# Nanobody substitutions against UDP-2,3-diacylglucosamine diphosphatase

The target is UDP-2,3-diacylglucosamine diphosphatase from Bacteroidota.

Target sequence: MNRILQPGKKIYFASDFHLGAPSHQDSLTREKLLLAWLERIRHDAGVIFLVGDLFDFWFEYKRVVPKGYVRFLGKLAELSDAGIEIIVFLGNRDMWMTDYFETELNIQTIRRPRTFVFNDKKFLIGHGDGLGKGDYGYKVLQVIFEGKLPRFLFNYIMPANLGMYLGYIWTKFSWRKKRKPEQYLGDDKEHLVGYSKAVEAKEHHDFYIYGHRHTMADVQLTPTARYINLGDWIWYNSYAVFDGNDVTLTQFKPKD

Starting nanobody (both chains numbered sequentially): QVQLVESGGGLVQTGDSLRLSCAASGRTSSISRMGWFRQAPGKERELVAAISTASGFTYYADFAKGRFTISRDNAKNMLYLRMSSLKPEDTAVYYCAALYISPSGYGPVLKYYWGQGTQVTVSS

Structure prediction before any mutation:
Amino acid sequence: MNRILQPGKKIYFASDFHLGAPSHQDSLTREKLLLAWLERIRHDAGVIFLVGDLFDFWFEYKRVVPKGYVRFLGKLAELSDAGIEIIVFLGNRDMWMTDYFETELNIQTIRRPRTFVFNDKKFLIGHGDGLGKGDYGYKVLQVIFEGKLPRFLFNYIMPANLGMYLGYIWTKFSWRKKRKPEQYLGDDKEHLVGYSKAVEAKEHHDFYIYGHRHTMADVQLTPTARYINLGDWIWYNSYAVFDGNDVTLTQFKPKD
Amino acid sequence: QVQLVESGGGLVQTGDSLRLSCAASGRTSSISRMGWFRQAPGKERELVAAISTASGFTYYADFAKGRFTISRDNAKNMLYLRMSSLKPEDTAVYYCAALYISPSGYGPVLKYYWGQGTQVTVSS
């Protein structure tokens, strides 16, 4: 379905905020920076895509959600109430979210890559975890993490305090791998580039937009197709903007 | 283009402290990350520490944790590395590096710029 943006309206893309990590204070600082970004873009945002791993760990029980993130959640609610469309993709860190964003914030959540068409431009958007060849260790874990039985056991059998504690230990352990800057410039982008080329061979898309890799990338796949990786809000504070015609990858820099 | 000039190297004894400085000039507003790398004779260049110019987030290699501190003065466009409890294995040429974000729509976005290096020698 082709959607034509109102004149002057733009589409914004950002991912990999990892709120909750590495410490409460670091997370709070990053949360406030995200608020400043959202406030700056609100005047011309028609659609905001948040492309996964907004939280370093989010598990949603039937009647309980993780504490915290009040400023971020409140800002999203405010923008949604003001008529700005916000769409959230779930990443490998927050994929256990169920209906909280939809019921409380009126924000659609999407787990798998999806095609959108804006101003006659075709976008494939997704977080990027578990796509393409390679990363088979993660893909095995992904089957477990996304299974209905493990989720049922975790939700109903595991005490909530124990379950959340185990989740936070997992995120603390894996965070050490994510914070090392050199690891984000190499091998992982080849999997998503390969995946995107395979999709392009079957169906043309003007833009392939992903997170997950924690690197800023803007790669020409063909004369008419581009791959964009959104970076993160740990090293780069980066985001992409569709101005109605073209996509630009840039950084958020607060005044002063 | 960005130019980086290191200073503060020299000969010190085991257990001493040393402060390296790096002055950045040129289009410094496009720098996303700065860091220190070191290269000992016959070894590959390795990351010592890095700091984000956007967020202030810092990273330290395992050998540097607890002994080295990276910091930045935005007003002066200066990067520092305070090294304490120096050991003979810290002997290397230390390079200042800046990760530049290139305004390119269809190519590599991130590019490193390097300083000339400053020699640090730690005697036993």
């Amino acid at each position: 379905m082709n959607r034509i943006l109102q004149p002057g309206k733009k589409i914004y893309f950002a991912s990999d905020f990892h709120l909750g990590a590495p410490s409460h204070q670091d997370s709070l600082t990053r949360e406030k920076l995200l608020l400043a970004w959202l406030e700056r873009i609100r005047h011309d945002a028609g659609v905001i895509f948040l492309v996964g791993d907004l939280f370093d760990f989010w598990f949603e029980y039937k009647r309980v959600v993780p504490k915290g993130y009040v400023r971020f959640l409140g800002k999203l609610a405010e923008l949604s109430d003001a008529g700005i469309e916000i769409i959230v993709f779930l990443g490998n860190r927050d994929m256990w979210m169920t209906d909280y964003f939809e019921t409380e914030l009126n924000i659609q959540t999407i787990r798998r890559p999806r095609t959108f068409v804006f101003n006659d431009k075709k976008f494939l958007i997704g977080h990027g975890d578990g796509l393409g060849k390679g990363d088979y260790g993660y893909k095995v874990l992904q089957v477990i993490f996304e299974g209905k039985l493990p989720r049922f056991l975790f939700n109903y059998i595991m005490p909530a305090n124990l379950g959340m504690y185990l989740g936070y230990i997992w995120t603390k352990f894996s965070w050490r791998k994510k914070r090392k800057p050199e690891q984000y410039l190499g091998d992982d982008k080849e999997h998503l580039v390969g995946y995107s080329k395979a999709v392009e061979a079957k169906e043309h898309h003007d833009f392939y937009i992903y997170g997950h890799r924690h690197t800023m990338a803007d790669v020409q796949l063909t004369p008419t197709a581009r791959y964009i990786n959104l970076g993160d809000w740990i090293w780069y504070n980066s985001y992409a903007v569709f101005d109605g015609n073209d996509v630009t990858l840039t950084q958020f820099k607060p005044k002063d | 283009q960005v130019q980086l000039v290191e200073s503060g190297g020299g000969l010190v004894q085991t257990g001493d402290s040393l402060r390296l400085s790096c002055a950045a000039s040129g289009r410094t507003s496009s720098i996303s990350r700065m860091g220190w790398f070191r290269q000992a004779p016959g070894k590959e260049r390795e990351l010592v520490a890095a700091i984000s110019t956007a967020s202030g987030f810092t990273y330290y290699a395992d050998f540097a944790k607890g002994r080295f501190t990276i910091s930045r003065d935005n007003a002066k466009n200066m990067l520092y590395l305070r090294m304490s409890s120096l050991k003979p294995e810290d002997t290397a040429v230390y390079y200042c590096a800046a990760l530049y974000i290139s305004p390119s729509g269809y190519g590599p976005v991130l590019k490193y710029y390097w300083g000339q290096g400053t020699q640090v020698t730690v005697s036993s």

All structures and binding outcomes are computed predictions, untested by experiment.

## Step 1: phenylalanine 57 to glycine, glycine 107 to arginine

In the starting nanobody, Phe57 of CDR2 lies against target Trp175, Arg179, Ile234 and Trp235, while Gly107 of CDR3 grazes target Asp218. Predicted binding is greatly reduced, so the starting design remains the current lead. The variant cannot be placed reliably. Losing the aromatic ring is a plausible cause, although the arginine may contribute.

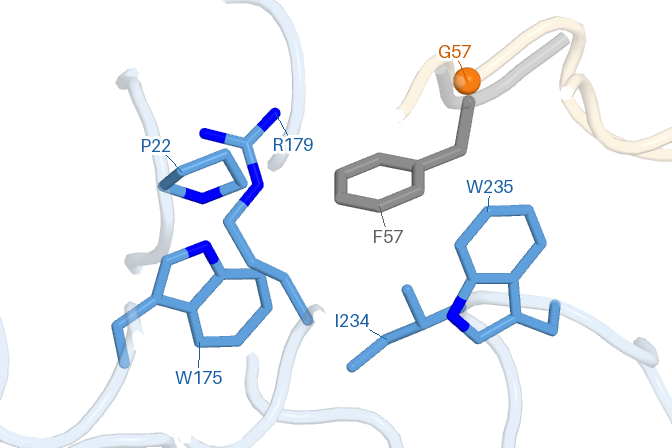
Phenylalanine 57 (gray) to glycine (orange), overlaid on the earlier pose, with target Trp175, Arg179, Ile234 and Trp235 (blue). The close-ups each come from a single predicted structure, whose polar contacts are dashed; only those that persist from model to model count as bonds in the text.

## Step 2: serine 55 to leucine, leucine 110 to tryptophan

CDR2 Ser55 hydrogen-bonds to the backbone of target Ile234, and CDR3 Leu110 contacts target Met216 and Tyr236. The variant underperforms badly in silico and is dropped. No dependable binding mode emerges. Leucine lacks the hydroxyl, and either larger side chain may crowd the interface.

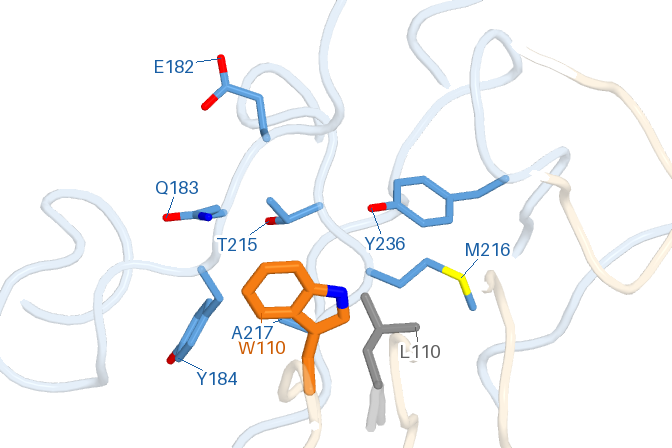
Leucine 110 to tryptophan, with target Tyr184, Met216 and Tyr236.

## Step 3: serine 52 to threonine, tyrosine 59 to tryptophan

In CDR2, Ser52 touches target Trp235 and hydrogen-bonds to its backbone, while Tyr59 spans target Arg179, Lys180, Pro181 and Trp235. The pair is expected to reduce affinity and is not kept. The nanobody binds differently: Thr52 meets target Asp26, and Trp59 contacts target Trp235 and bonds to the Ile234 backbone. Extra bulk at either position may disfavor the original arrangement.

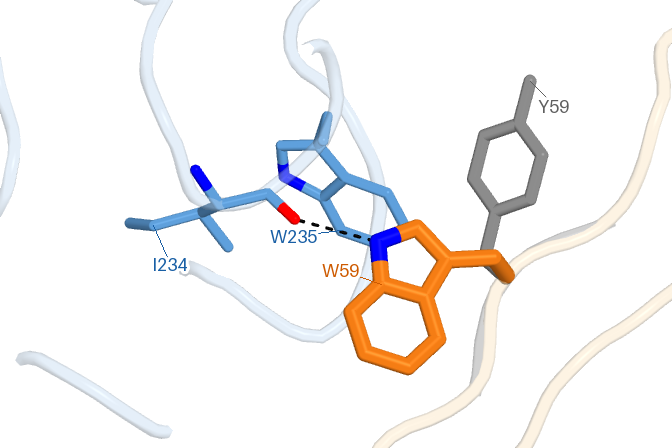
Tyrosine 59 to tryptophan, with target Ile234 and Trp235 and the old binder overlaid on the new pose.

## Step 4: alanine 50 to threonine

CDR2 Ala50 rests against target Trp235. The variant is expected to be a weaker binder, so alanine stays. Thr50 still reaches that tryptophan, but binder Leu47 and Leu99 lose target Pro181 and Tyr236, respectively. The branched side chain probably needs more room than this site offers.

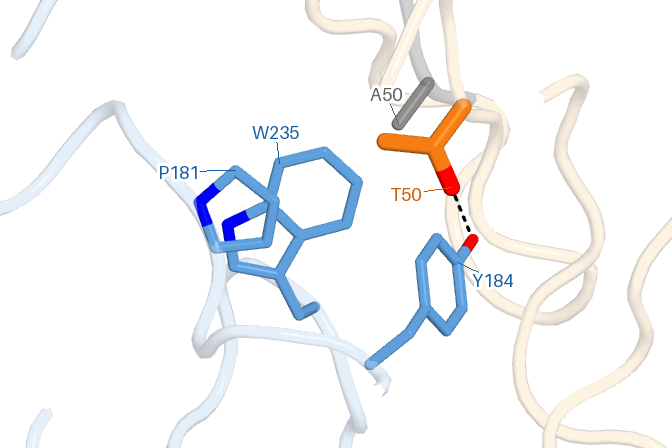
Alanine 50 to threonine, with target Pro181, Tyr184 and Trp235.

## Step 5: alanine 54 to isoleucine, valine 109 to threonine

CDR2 Ala54 only brushes target Trp235, Tyr236, Asn237 and Gln251, whereas CDR3 Val109 sits against target Met216, Ala217 and Asp218. Predicted binding is improved, and the variant becomes the current lead. Ile54 packs against target Asn237 and Gln251, Thr109 has no stable partner, and binder Ile101 loses target Gln251. Isoleucine may fill space that alanine leaves empty, though its effect is not isolated.

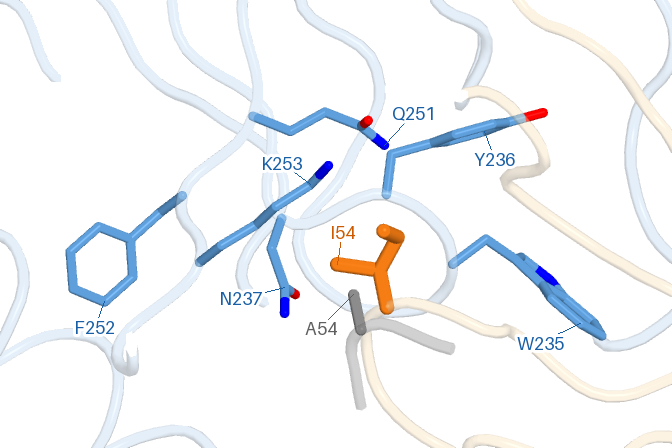
Alanine 54 to isoleucine, with target Asn237, Gln251 and Lys253.

## Step 6: arginine 33 to proline, tyrosine 112 to serine

CDR1 Arg33 contacts target Pro181 and Trp235 and hydrogen-bonds to Tyr236. CDR3 Tyr112 touches and hydrogen-bonds to target Gln183. The variant outperforms the current lead in silico and replaces it. In a shifted pose, Pro33 nestles against target Pro181, Trp235 and Tyr236, while Ser112 makes no lasting contact. The backbone of binder Ser32 gains a hydrogen bond to target Gln251, and binder Ser52 loses its bond to target Trp235. A compact, nonpolar proline may suit these rings, but either substitution could be responsible.

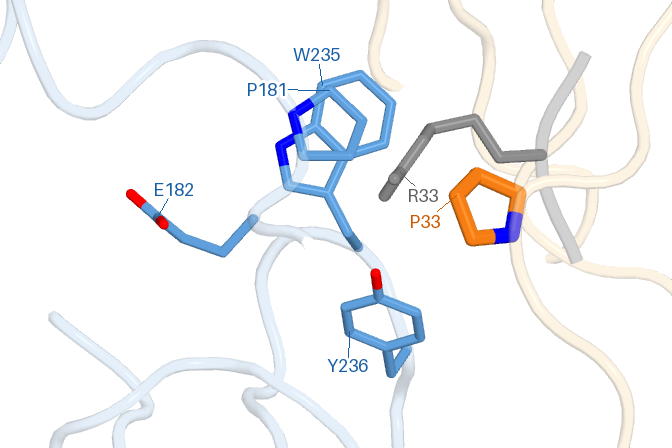
Arginine 33 to proline, with target Pro181, Trp235 and Tyr236.

## Step 7: isoleucine 54 to leucine, tyrosine 59 to asparagine

Binder Ile54 now contacts target Asn237, Lys253 and Pro254, and binder Tyr59 lies along target Arg179, Lys180 and Trp235. These substitutions are expected to reduce affinity, and neither is retained. Leu54 trades target Lys253 and Pro254 for Gln251. Asn59 hydrogen-bonds to the backbone of target Arg179 but loses Lys180. The new bond apparently does not make up for the altered packing.

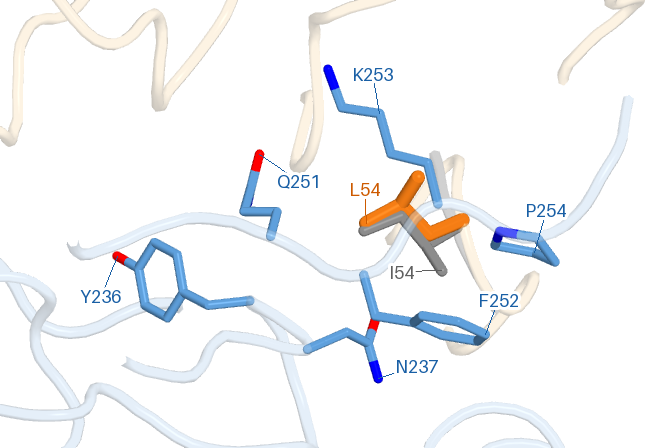
Isoleucine 54 to leucine, with target Asn237, Gln251, Lys253 and Pro254.

## Step 8: serine 52 to aspartate

In the current lead, Ser52 simply leans on target Trp235. The variant is expected to be a much weaker binder and is discarded. It has no reliable pose. Aspartate is charged and normally cannot donate a hydrogen bond, so burying it near the target's backbone carbonyls is probably costly.

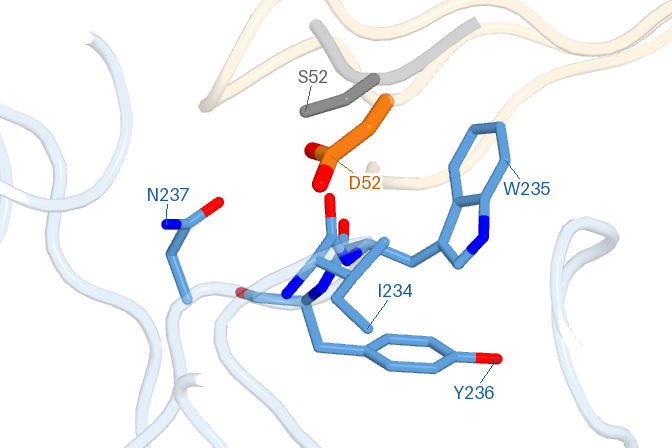
Serine 52 to aspartate, overlaid on the earlier pose, with target Ile234, Trp235 and Asn237.

## Step 9: isoleucine 54 to leucine, tyrosine 59 to glutamine

Binder Ile54 again starts against target Asn237, Lys253 and Pro254, and binder Tyr59 against target Arg179, Lys180 and Trp235. Predicted binding is reduced, leaving the current lead in place. Leu54 behaves as in step 7, Gln59 misses target Lys180, and binder Ala50 loses target Pro181, although binder Asp62 gains a salt bridge to target Arg179. Because both steps include leucine, its different branching cannot be separated from the loss of the tyrosine ring.

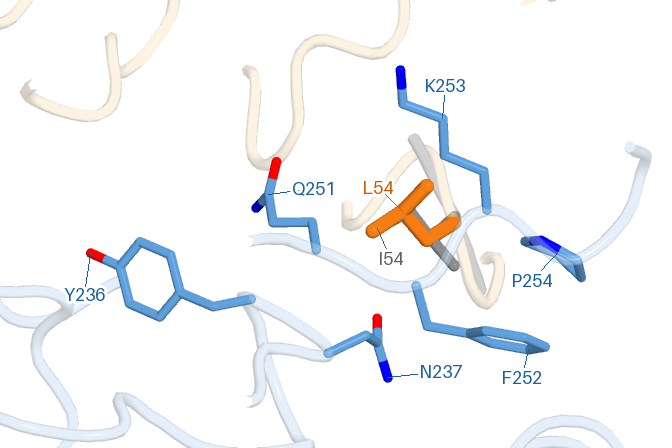
Isoleucine 54 to leucine, with target Asn237, Gln251, Lys253 and Pro254.

## Step 10: phenylalanine 57 to leucine, proline 103 to valine

Binder Phe57 is surrounded by target Pro22, Asp26, Arg179, Ile234 and Trp235, while CDR3 Pro103 skims target Asp218. The pair is expected to reduce affinity sharply and is rejected. Leu57 keeps only target Ile234 and Trp235, and Val103 has no consistent contact. Together with step 1, this suggests that the site needs a broad ring, although both variants carry a second substitution.

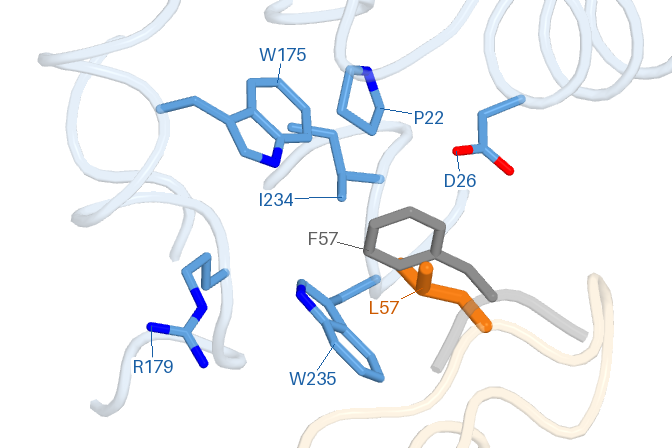
Phenylalanine 57 to leucine, with target Pro22, Asp26, Arg179, Ile234 and Trp235.

## Step 11: serine 30 to aspartate, proline 33 to arginine

In CDR1, Ser30 lightly touches target Gln251, and Pro33 contacts target Pro181, Trp235 and Tyr236. The variant underperforms by a wide margin in silico, and the current lead stands. Asp30 finds no stable partner, while Arg33 regains its hydrogen bond to target Tyr236. The pose shifts, restoring CDR2 bonds to the target backbone but separating binder Ser32, Ile54 and Phe57 from target Gln251, Pro254 and Asp26, respectively. Proline may support a better overall fit, though the aspartate could carry its own penalty.

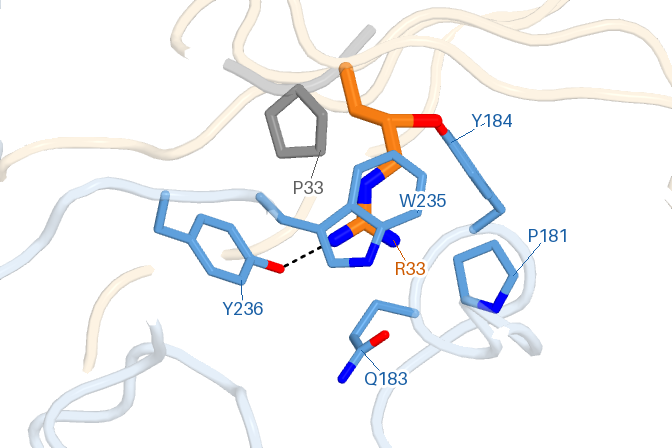
Proline 33 to arginine, with target Pro181, Tyr184, Trp235 and Tyr236.

## Step 12: serine 52 to asparagine

Binder Ser52 touches target Trp235 without hydrogen-bonding to it. The substitution is expected to enhance affinity and joins the current lead. Asn52 keeps that contact and hydrogen-bonds to target Asn237 and the backbone of Ile234 and Trp235. These bonds likely outweigh the packing lost between binder Pro33 and target Pro181, and between binder Ile54 and target Asn237. The contrast with the similarly sized aspartate points to the value of a neutral hydrogen-bond donor.

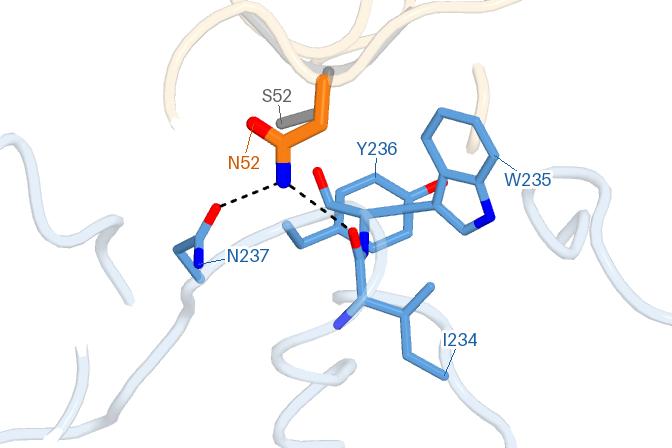
Serine 52 to asparagine, with target Ile234, Trp235 and Asn237.

## Step 13: asparagine 52 to proline

Binder Asn52 hydrogen-bonds to target Ile234, Trp235 and Asn237. With proline, predicted binding is severely reduced, so asparagine is retained. The variant settles into no convincing position. Proline cannot donate hydrogen bonds, and its rigid ring may also distort CDR2.

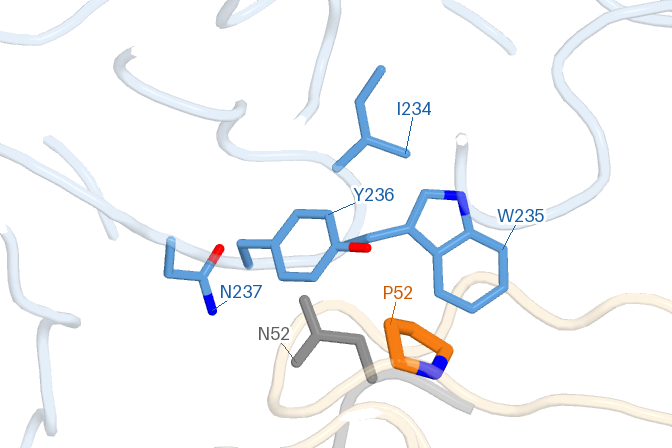
Asparagine 52 to proline, with target Ile234, Trp235 and Asn237.

## Step 14: serine 55 to proline, leucine 110 to glycine

Binder Ser55 now only grazes target Thr29, Leu33 and Ile234, and binder Leu110 just reaches target Tyr236. A far weaker binder is expected, and the variant is set aside. Pro55 meets target Thr29, Gly110 is disengaged, and the pose moves. Binder Ser30, Ser32 and Asn52 lose their hydrogen bonds to target Lys253, Gln251 and Trp235, respectively. Proline restricts a backbone and glycine loosens it, so either could reshape a loop even from a marginal position.

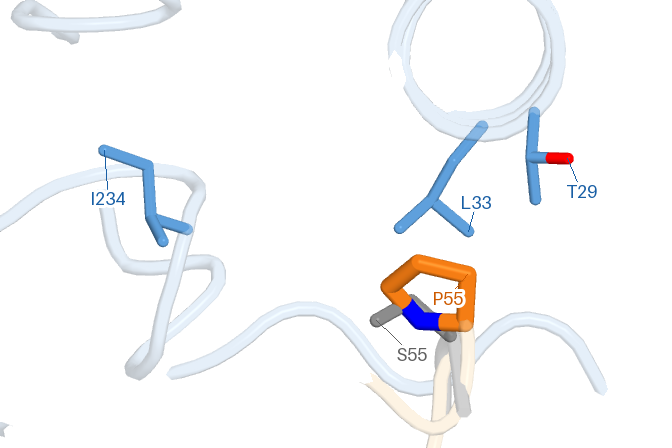
Serine 55 to proline, with target Thr29, Leu33 and Ile234.

## Step 15: serine 32 to glycine, proline 108 to phenylalanine

The backbone of CDR1 Ser32 hydrogen-bonds to target Gln251, and CDR3 Pro108 brushes target Asp218. The variant underperforms in silico and is not carried forward. Phe108 reaches target Leu249, but Gly32 keeps only a faint contact with target Gln251. The hydrogen bond to target Lys253 passes from binder Ser30 to Ser29, and binder Ile54 and Thr109 lose target Leu33 and Tyr184, respectively. Greater flexibility in either loop may account for the result.

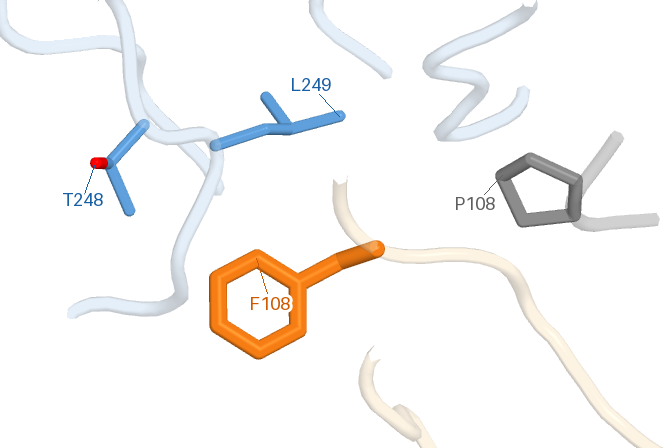
Proline 108 to phenylalanine, with target Thr248 and Leu249 and the old binder overlaid on the new pose.

## Final design

The best design is that of step 12, which is expected to be a much stronger binder than the starting nanobody and has a confidently predicted interface. It combines arginine 33 to proline, serine 52 to asparagine, alanine 54 to isoleucine, valine 109 to threonine and tyrosine 112 to serine.

Final sequence: QVQLVESGGGLVQTGDSLRLSCAASGRTSSISPMGWFRQAPGKERELVAAINTISGFTYYADFAKGRFTISRDNAKNMLYLRMSSLKPEDTAVYYCAALYISPSGYGPTLKSYWGQGTQVTVSS

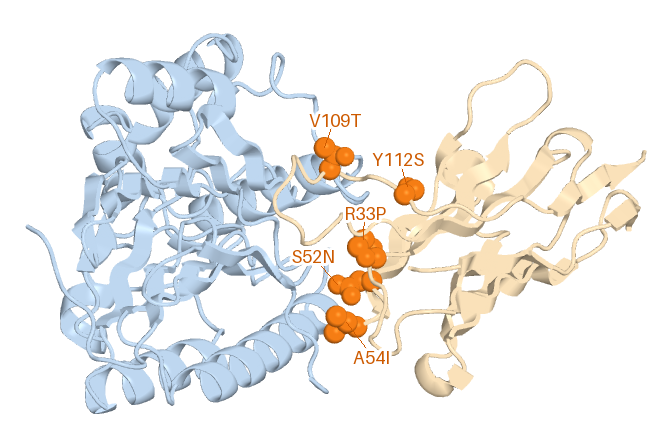
The final complex, with the target in pale blue, the nanobody in pale orange and the substituted side chains as orange spheres.

## What the predictions favor

The predictions favor an interface built mainly from CDR2 and CDR1 around target Trp235. The clearest evidence, from single substitutions, supports a small alanine at binder position 50 and a neutral asparagine at 52 that bonds to the target backbone.

Paired substitutions suggest, less firmly, aromatic rings at binder positions 57 and 59 against target Arg179 and Trp235, isoleucine at 54 beside target Lys253 and Pro254, and proline at 33 against target Trp235 and Tyr236. Backbone hydrogen bonds from binder Ser30, Ser32 and Thr58 complete this surface, while CDR3 makes little direct contact.

The predictions disfavor threonine at binder position 50 and aspartate or proline at 52. They also argue against smaller, nonaromatic residues at 57 and 59, and against loop changes that gain a peripheral contact while displacing the central ones.